# Designing a nanobody against an Enterobacteriaceae isochorismatase family protein

The target is an isochorismatase family protein from Enterobacteriaceae; the sequence shown may be one domain of it. The binder is a nanobody of 115 residues. Every structure and every binding effect described here comes from computation, not from the bench, so whether any of these designs really binds is unknown.

Target sequence: MANKVNWSITPSRSLLLVHDMQNFFLNPLPELLRNTLLTNCAQLLAWARGQSIPVVYTGQKGSMNAKERGLLYDFWGVGMDADPVHTAITPLLSPQPGEPVLKKWRYSAFFSSELANIFSDQQRDQIIICGVYAQIGILTTALDAYSRDIEVFLVRDAIADFSQAAHQRM

Starting nanobody: QVQLQESGGGLVQAGGSLRLSCAASGSITSLGMVTWYRQAPGKQREWVATMLQGGSTLYASSVEGRFTLSRDNAKNTVYLQMNSLKPEDTAVYYCNLYEGQREYWGQGTQVTVSS

The two are predicted to dock like this:
């Protein structure tokens, strides 16, 4: 879906969100797709850091109980376990000091997190999103950002969709 | 190592067009992320446009809609097509390649837009 007339990035207004790049979500992707995604995300990350664009990560907590997961439990069951191998953000994209990692509880990264406060405190109103999955977490996050008057930039080559996971390899 | 050579700069009247080239040579296995910067006299270097290895492009607001990135992987070259040029686009344009977690810079090419 094409953006309207404002597909331009102003680094001093921008924040890069590295969304749910945890091994649990990456492992089901076909190897070639996963490696290409990682390369593009690493390049975007290097660019953002070089522009002094704040970088924020999200990651889902492993072993959420039913209260913590809410309605996600009804759709997906227990979800990711707490095994550090699964919950770890992939080493290629490791956070640096000053780059917070927010716990993600629902589809939107804004839900019950400090994300909105980070935008306000740093006076930023553009979000650049990379990571997994385009449907549904990234889409929901993008719509939530838009409703907060934050301009949204989805980097297509640095995003993978749930339909591209292992179920479709076969 | 890797060397970058910019070309295509010159003098042009406002409203005109130029195409800059950034050609990579040396021990390069694939063209990585290529970024164009520019620097006008007395000003800090300014980000212009970036192409990721996967082909996604990012543009600064000052050039969006007027400048277009493209590439030729067989020649390890990225192009910056600059249309509707304005006097404020006058600067030395630099190519930056990020590949293998290393940065490489070209020497720059002068673009001068007369009113």
């Amino acid at each position: 879906m094409a953006n309207k007339v404002n597909w331009s990035i102003t680094p001093s207004r921008s924040l890069l969100l590295v969304h749910d790049m945890q091994n649990f979500f990456l492992n089901p992707l076909p190897e070639l797709l996963r490696n290409t995604l990682l390369t593009n995300c690493a390049q975007l990350l290097a660019w953002a850091r070089g522009q002094s664009i704040p970088v924020v990560y999200t990651g889902q907590k492993g072993s959420m109980n039913a209260k913590e997961r809410g309605l996600l439990y009804d759709f997906w069951g227990v979800g990711m376990d707490a095994d550090p191998v699964h919950t770890a953000i992939t080493p290629l994209l490791s956070p640096q000091p000053g780059e917070p990692v927010l716990k993600k509880w629902r589809y939107s990264a804004f839900f019950s997190s400090e994300l909105a406060n980070i935008f306000s405190d740093q006076q930023r109103d553009q979000i650049i999103i990379c990571g997994v999955y385009a449907q549904i977490g990234i889409l929901t996050t993008a719509l939530d950002a838009y409703s907060r008057d934050i301009e949204v930039f989805l980097v297509r080559d640095a995003i993978a969709d749930f339909s591209q996971a292992a179920h479709q390899r076969m | 190592q890797v060397q970058l050579q910019e070309s295509g700069g010159g003098l042009v009247q406002a409203g005109g067009s130029l195409r800059l080239s950034c050609a990579a040579s040396g021990s390069i296995t694939s063209l990585g992320m290529v970024t164009w910067y520019r620097q006008a006299p007395g000003k800090q270097r300014e980000w212009v446009a970036t192409m990721l290895q996967g082909g996604s492009t990012l543009y600064a607001s000052s050039v969006e809609g007027r400048f277009t990135l493209s590439r030729d992987n067989a020649k390890n070259t990225v192009y910056l097509q600059m249309n509707s040029l304005k006097p404020e686009d006058t600067a030395v344009y630099y190519c930056n390649l990020y590949e293998g977690q290393r940065e490489y810079w070209g020497q720059g090419t002068q673009v001068t837009v007369s009113s």

Numbering is sequential along each chain as shown, not an antibody numbering scheme.

## The site and the starting interface

The target's site combines a helical stretch from Thr39 to Gln51, a loop from Trp7 to Ile9 with nearby Pro11, and a second region at Val155, Arg156 and Asp157. It offers greasy surface (Ile9, Leu44, Ala46, Trp47), polar side chains (Gln43, Gln51) and one acidic residue, Asp157.

In the starting model, the binder's Met33 packs against target Gln43 and Trp47, and its Tyr98 against Gln43 and Ala46. Binder Thr50 hydrogen-bonds to target Trp47, and binder Leu58 packs on Ile9 and Trp47. The second CDR also supplies a run of hydrogen bonds: Gln53 to Gln43, the Gly54 backbone to Asn40, and Gly55 and Ser56 to Asp157. Framework residues Tyr37, Trp47, Tyr59 and Glu64 add contacts at the edges.

Each candidate below changes the reference, meaning the best design so far.

## Glutamate in place of Met33

The candidate with glutamate in place of Met33, in CDR1, ranks far worse than the reference, which stays as it is. Methionine packs on target Gln43 and Trp47; with glutamate the model finds no placement it can trust, so no replacement contacts can be read. A likely reason is that a charged side chain is a poor match for the face of a tryptophan.

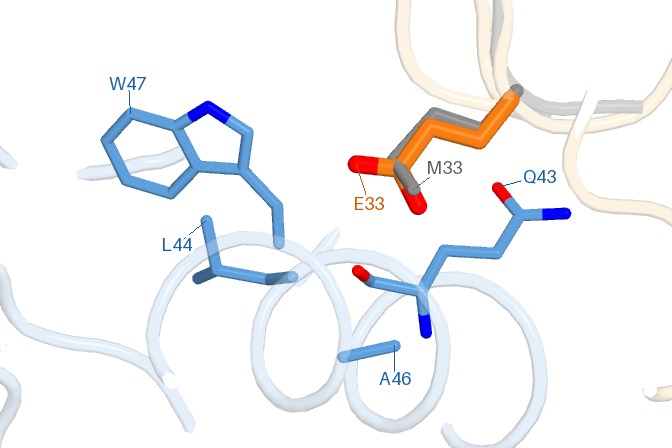
Glutamate in place of Met33, laid onto the earlier pose, near target Gln43 and Trp47; old side chain gray, new one orange, target residues blue. These views use one predicted model apiece and draw its polar contacts as dashes; the text counts only contacts that most of the models share.

## Glutamine in place of Glu99

Putting glutamine in place of Glu99, in CDR3, ranks better, and the edit is carried into the reference. Neither side chain holds a steady contact with the target. The edit removes a negative charge, but the contacts do not explain the gain.

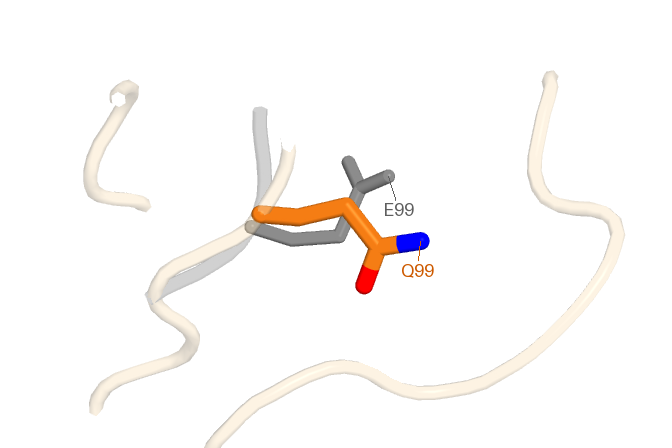
Glutamine in place of Glu99, with no target residue close enough to be drawn.

## Lysine in place of Met33, alanine in place of Thr50

This candidate pairs lysine in place of Met33 with alanine in place of Thr50. Its predicted effect is strongly negative, and the reference is kept. In the reference, Met33 packs on target Gln43 and Trp47, while Thr50 both packs on Trp47 and hydrogen-bonds to it. The edited model gives no dependable placement for either new residue. Alanine cannot make threonine's side-chain hydrogen bond and lysine brings a charge, so either could plausibly hurt; the pair does not show which matters more.

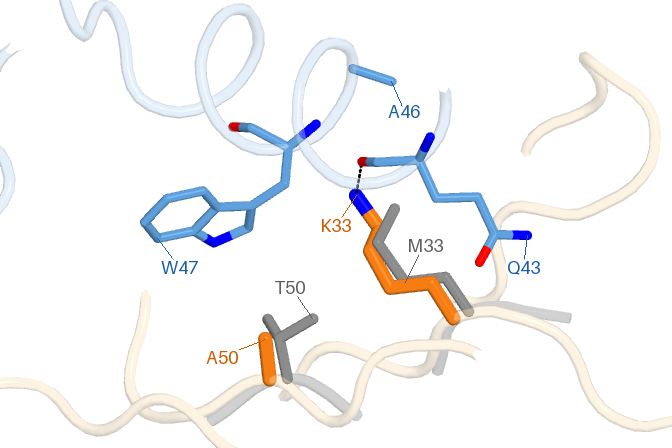
Lysine in place of Met33 and alanine in place of Thr50, near target Gln43, Ala46 and Trp47.

## Methionine in place of Tyr98

With methionine in place of Tyr98, in CDR3, predicted binding is reduced, and the reference stands. Tyrosine packs on target Gln43 and Ala46; methionine reaches the same two residues but only grazes them. The aromatic ring probably offers a broad surface that the flexible methionine does not replace.

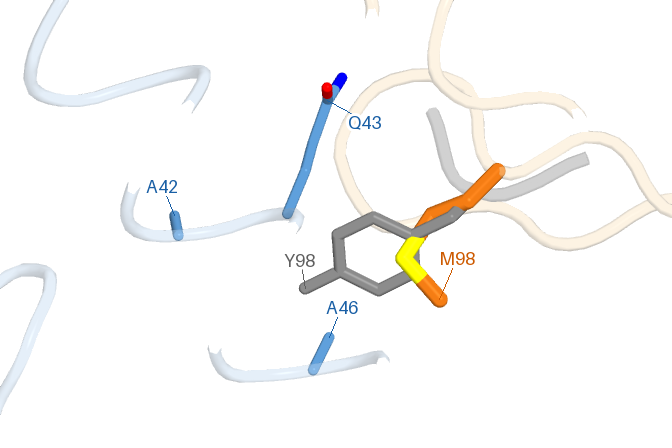
Methionine in place of Tyr98, near target Ala42, Gln43 and Ala46.

## Glycine in place of Gln101, phenylalanine in place of Glu103

The candidate carrying glycine in place of Gln101 and phenylalanine in place of Glu103 ranks better, and both CDR3 edits join the reference. Gln101 had only a marginal contact with target Leu92, which glycine gives up. Glu103 had no steady contact, and phenylalanine gains a light one with Ala46. A nonpolar ring suits alanine better than a charged group does, but such small changes hardly account for the result, and the pair leaves the credit undivided.

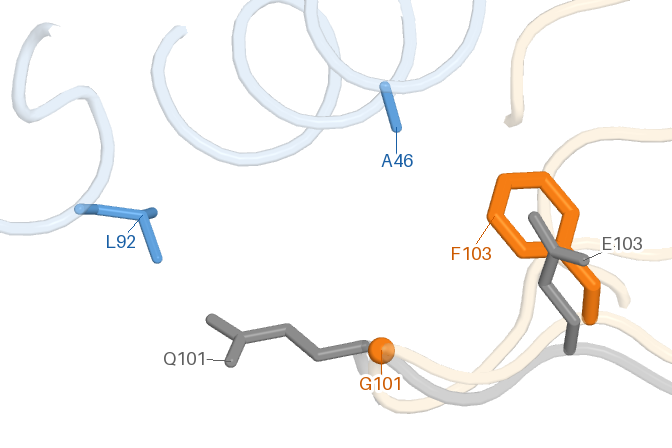
Glycine in place of Gln101 and phenylalanine in place of Glu103, near target Ala46 and Leu92.

## Glycine in place of Tyr98

Replacing Tyr98 with glycine sends computed binding sharply down, so the reference is unchanged. The tyrosine's packing on target Gln43 and Ala46 has no successor, and the model commits to no clear pose. Glycine has no side chain with which to cover that surface, which probably explains the loss.

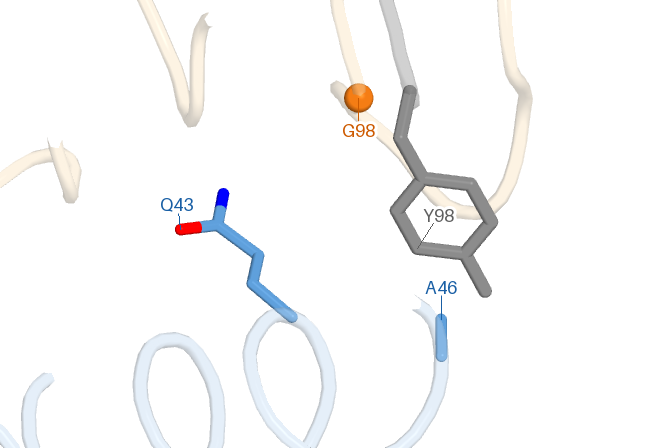
Glycine in place of Tyr98, near target Gln43 and Ala46.

## Glutamate in place of Leu52, aspartate in place of Ser56

This candidate places glutamate at Leu52 and aspartate at Ser56, both in CDR2. It ranks far worse, and the reference remains. Leu52 packs on target Gln43, while Ser56 hydrogen-bonds to Asp157 through both its backbone and its side chain. No reliable arrangement emerges after the edits. Aspartate facing the target's own Asp157 probably brings repulsion, although the separate share of each edit is unknown.

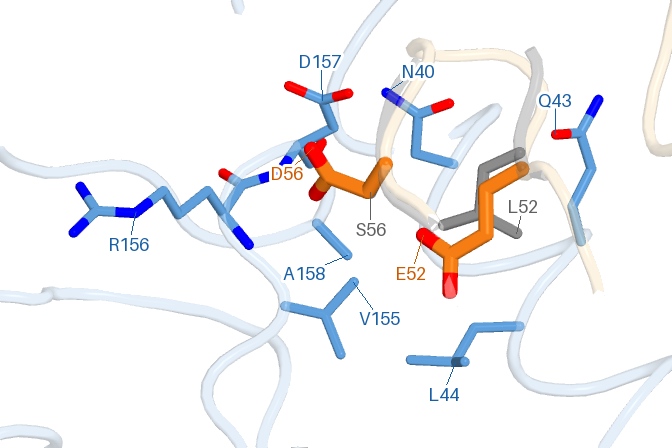
Glutamate in place of Leu52 and aspartate in place of Ser56, laid onto the earlier pose, near target Gln43 and Asp157.

## Leucine in place of Tyr98

For leucine in place of Tyr98, the predicted effect is strongly negative, and the reference holds. Leucine is nonpolar and fairly large, yet the model offers no trustworthy pose against target Gln43 and Ala46. Together with the methionine and glycine candidates, this suggests that greasiness alone is not enough here and that the aromatic ring matters.

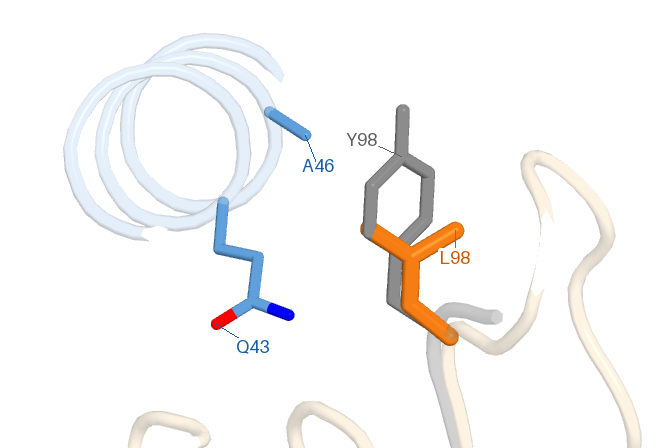
Leucine in place of Tyr98, near target Gln43 and Ala46.

## Asparagine in place of Gly100

Asparagine in place of Gly100, in CDR3, leaves predicted binding about unchanged, and the edit is not carried forward. Neither residue has a steady contact with the target, which is consistent with the flat result.

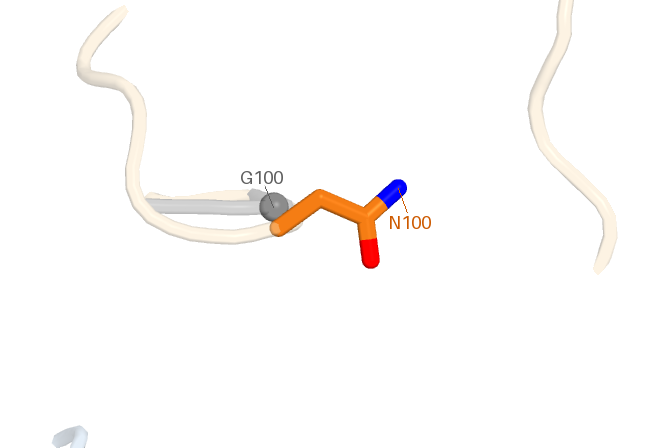
Asparagine in place of Gly100, with no target residue close enough to be drawn.

## Tryptophan in place of Leu58

With tryptophan in place of Leu58, in CDR2, predicted binding is improved, and the edit enters the reference. Leucine packs on target Ile9 and Trp47; tryptophan keeps both and adds Leu44. Elsewhere, binder Glu64 gains a hydrogen bond to target Ser8, while binder Trp47 loses its packing on Ile9, and Tyr59 and Ser61 lose backbone hydrogen bonds to that same residue. The larger aromatic surface on this greasy patch presumably outweighs those losses.

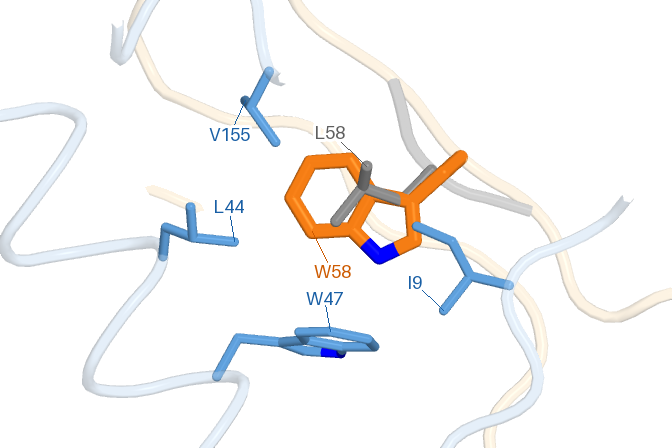
Tryptophan in place of Leu58, near target Ile9, Leu44, Trp47 and Val155.

## Arginine in place of Gly55, proline in place of Ser56

The candidate with arginine in place of Gly55 and proline in place of Ser56 ranks far worse, leaving the reference as it was. In the reference, the backbones of both residues hydrogen-bond to target Asp157, and the Ser56 side chain adds another such bond. The edited model settles on no credible pose. Proline lacks serine's hydroxyl and cannot replace that side-chain bond, a probable part of the loss, but the two edits cannot be separated.

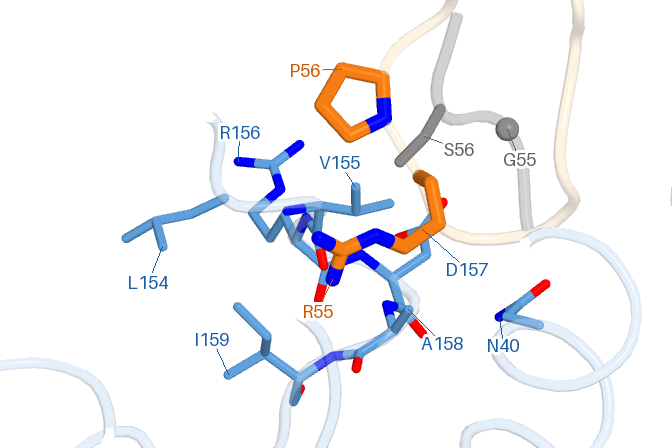
Arginine in place of Gly55 and proline in place of Ser56, laid onto the earlier pose, near target Arg156 and Asp157.

## Aspartate in place of Gly55

Aspartate in place of Gly55, tried alone, takes computed binding far down, and the reference stays. Glycine's backbone hydrogen bond to target Asp157 can no longer be placed with confidence. The new side chain is both bulkier than glycine and negatively charged like Asp157, so repulsion is a likely contributor.

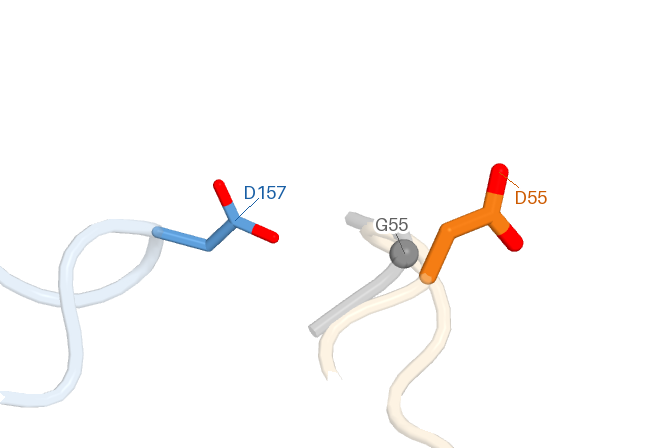
Aspartate in place of Gly55, near target Asp157.

## Valine in place of Thr50, tyrosine in place of Ser56

Here valine replaces Thr50 and tyrosine replaces Ser56; the candidate ranks far worse, and neither edit is kept. Valine still packs on target Trp47 but loses threonine's hydrogen bond. Tyrosine packs on Val155 and Asp157 but without serine's hydrogen bonds to Asp157. The backbone bonds from Gly54 to Asn40 and from Gly55 to Asp157 disappear too. The added packing apparently does not make up for the lost polar network, though the edits' shares remain mixed.

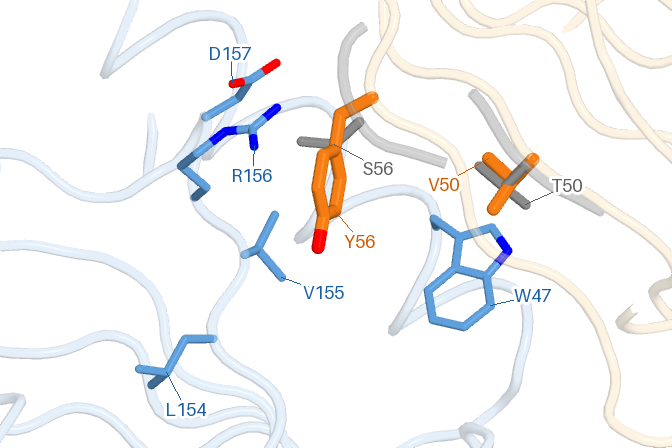
Valine in place of Thr50 and tyrosine in place of Ser56, near target Trp47, Val155 and Asp157.

## Tyrosine in place of Gly32

Tyrosine in place of Gly32, in CDR1, has a strongly negative predicted effect, and the reference is retained. Glycine makes only slight contact with target Gln43, and the tyrosine model yields no firm pose. The bulk of the new side chain may be too much for this spot.

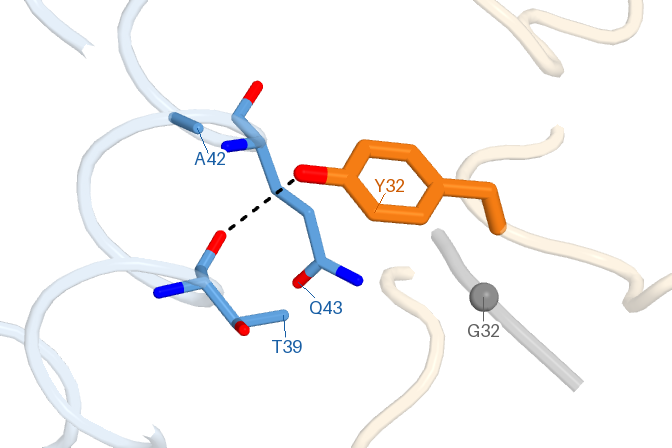
Tyrosine in place of Gly32, near target Thr39, Ala42 and Gln43.

## Histidine in place of Phe103

Histidine in place of Phe103 ranks about level with the reference, which keeps its phenylalanine. In the current reference, Phe103 packs on target Ala46; histidine has no steady contact, and binder Tyr37 also loses its hydrogen bond to Gln51. The contacts do not explain why these losses cost so little.

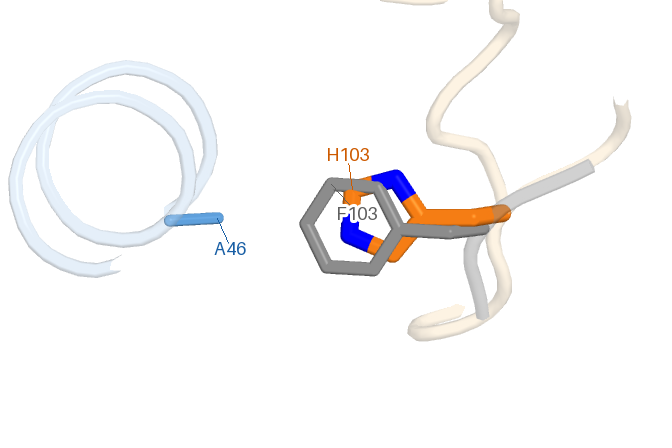
Histidine in place of Phe103, near target Ala46.

## The best design

The overall best is the reference after the tryptophan edit. It carries Gln99, Gly101, Phe103 and Trp58, and it ranks far better than the starting nanobody.

Final nanobody: QVQLQESGGGLVQAGGSLRLSCAASGSITSLGMVTWYRQAPGKQREWVATMLQGGSTWYASSVEGRFTLSRDNAKNTVYLQMNSLKPEDTAVYYCNLYQGGRFYWGQGTQVTVSS

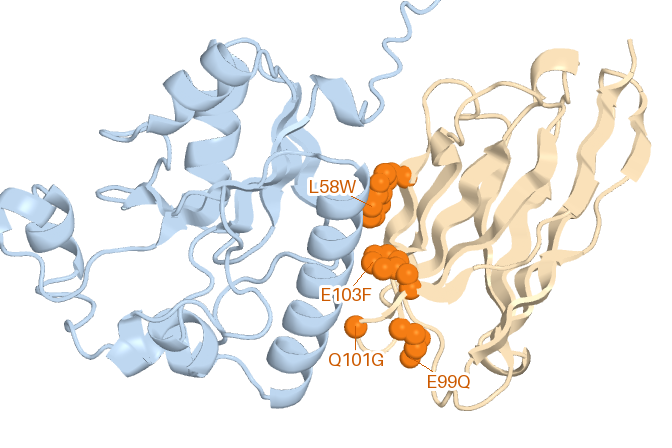
The whole final complex, target pale blue and binder pale orange, with side chains that differ from the start as orange spheres.

## What this target wants from a binder

The predictions favor an aromatic residue at binder position 98, against target Gln43 and Ala46: methionine, leucine and glycine all rank below tyrosine. Position 58 favors a large aromatic side chain that covers Ile9, Leu44 and Trp47. Position 33 appears to want an uncharged, nonpolar side chain such as methionine, although the lysine result is shared with an edit at Thr50.

Around target Asp157, the predictions favor keeping Gly55 and Ser56, a compact pair that supplies hydrogen bonds. Aspartate at position 55 is unfavorable on its own; arginine there, and every replacement of Ser56, was tried only in combination. Thr50, which bonds to target Trp47, looks worth keeping on similarly shared evidence, as does Leu52. Gly32 is best left small, judging by the one larger residue tried.

The rest of CDR3 is more forgiving. Position 100 tolerates asparagine, and position 103 accepts phenylalanine or histidine about equally. Glutamine at position 99 helps for reasons the contacts do not show. The main things to avoid are charge against the greasy helix surface, extra negative charge beside Asp157, and loss of the ring at position 98.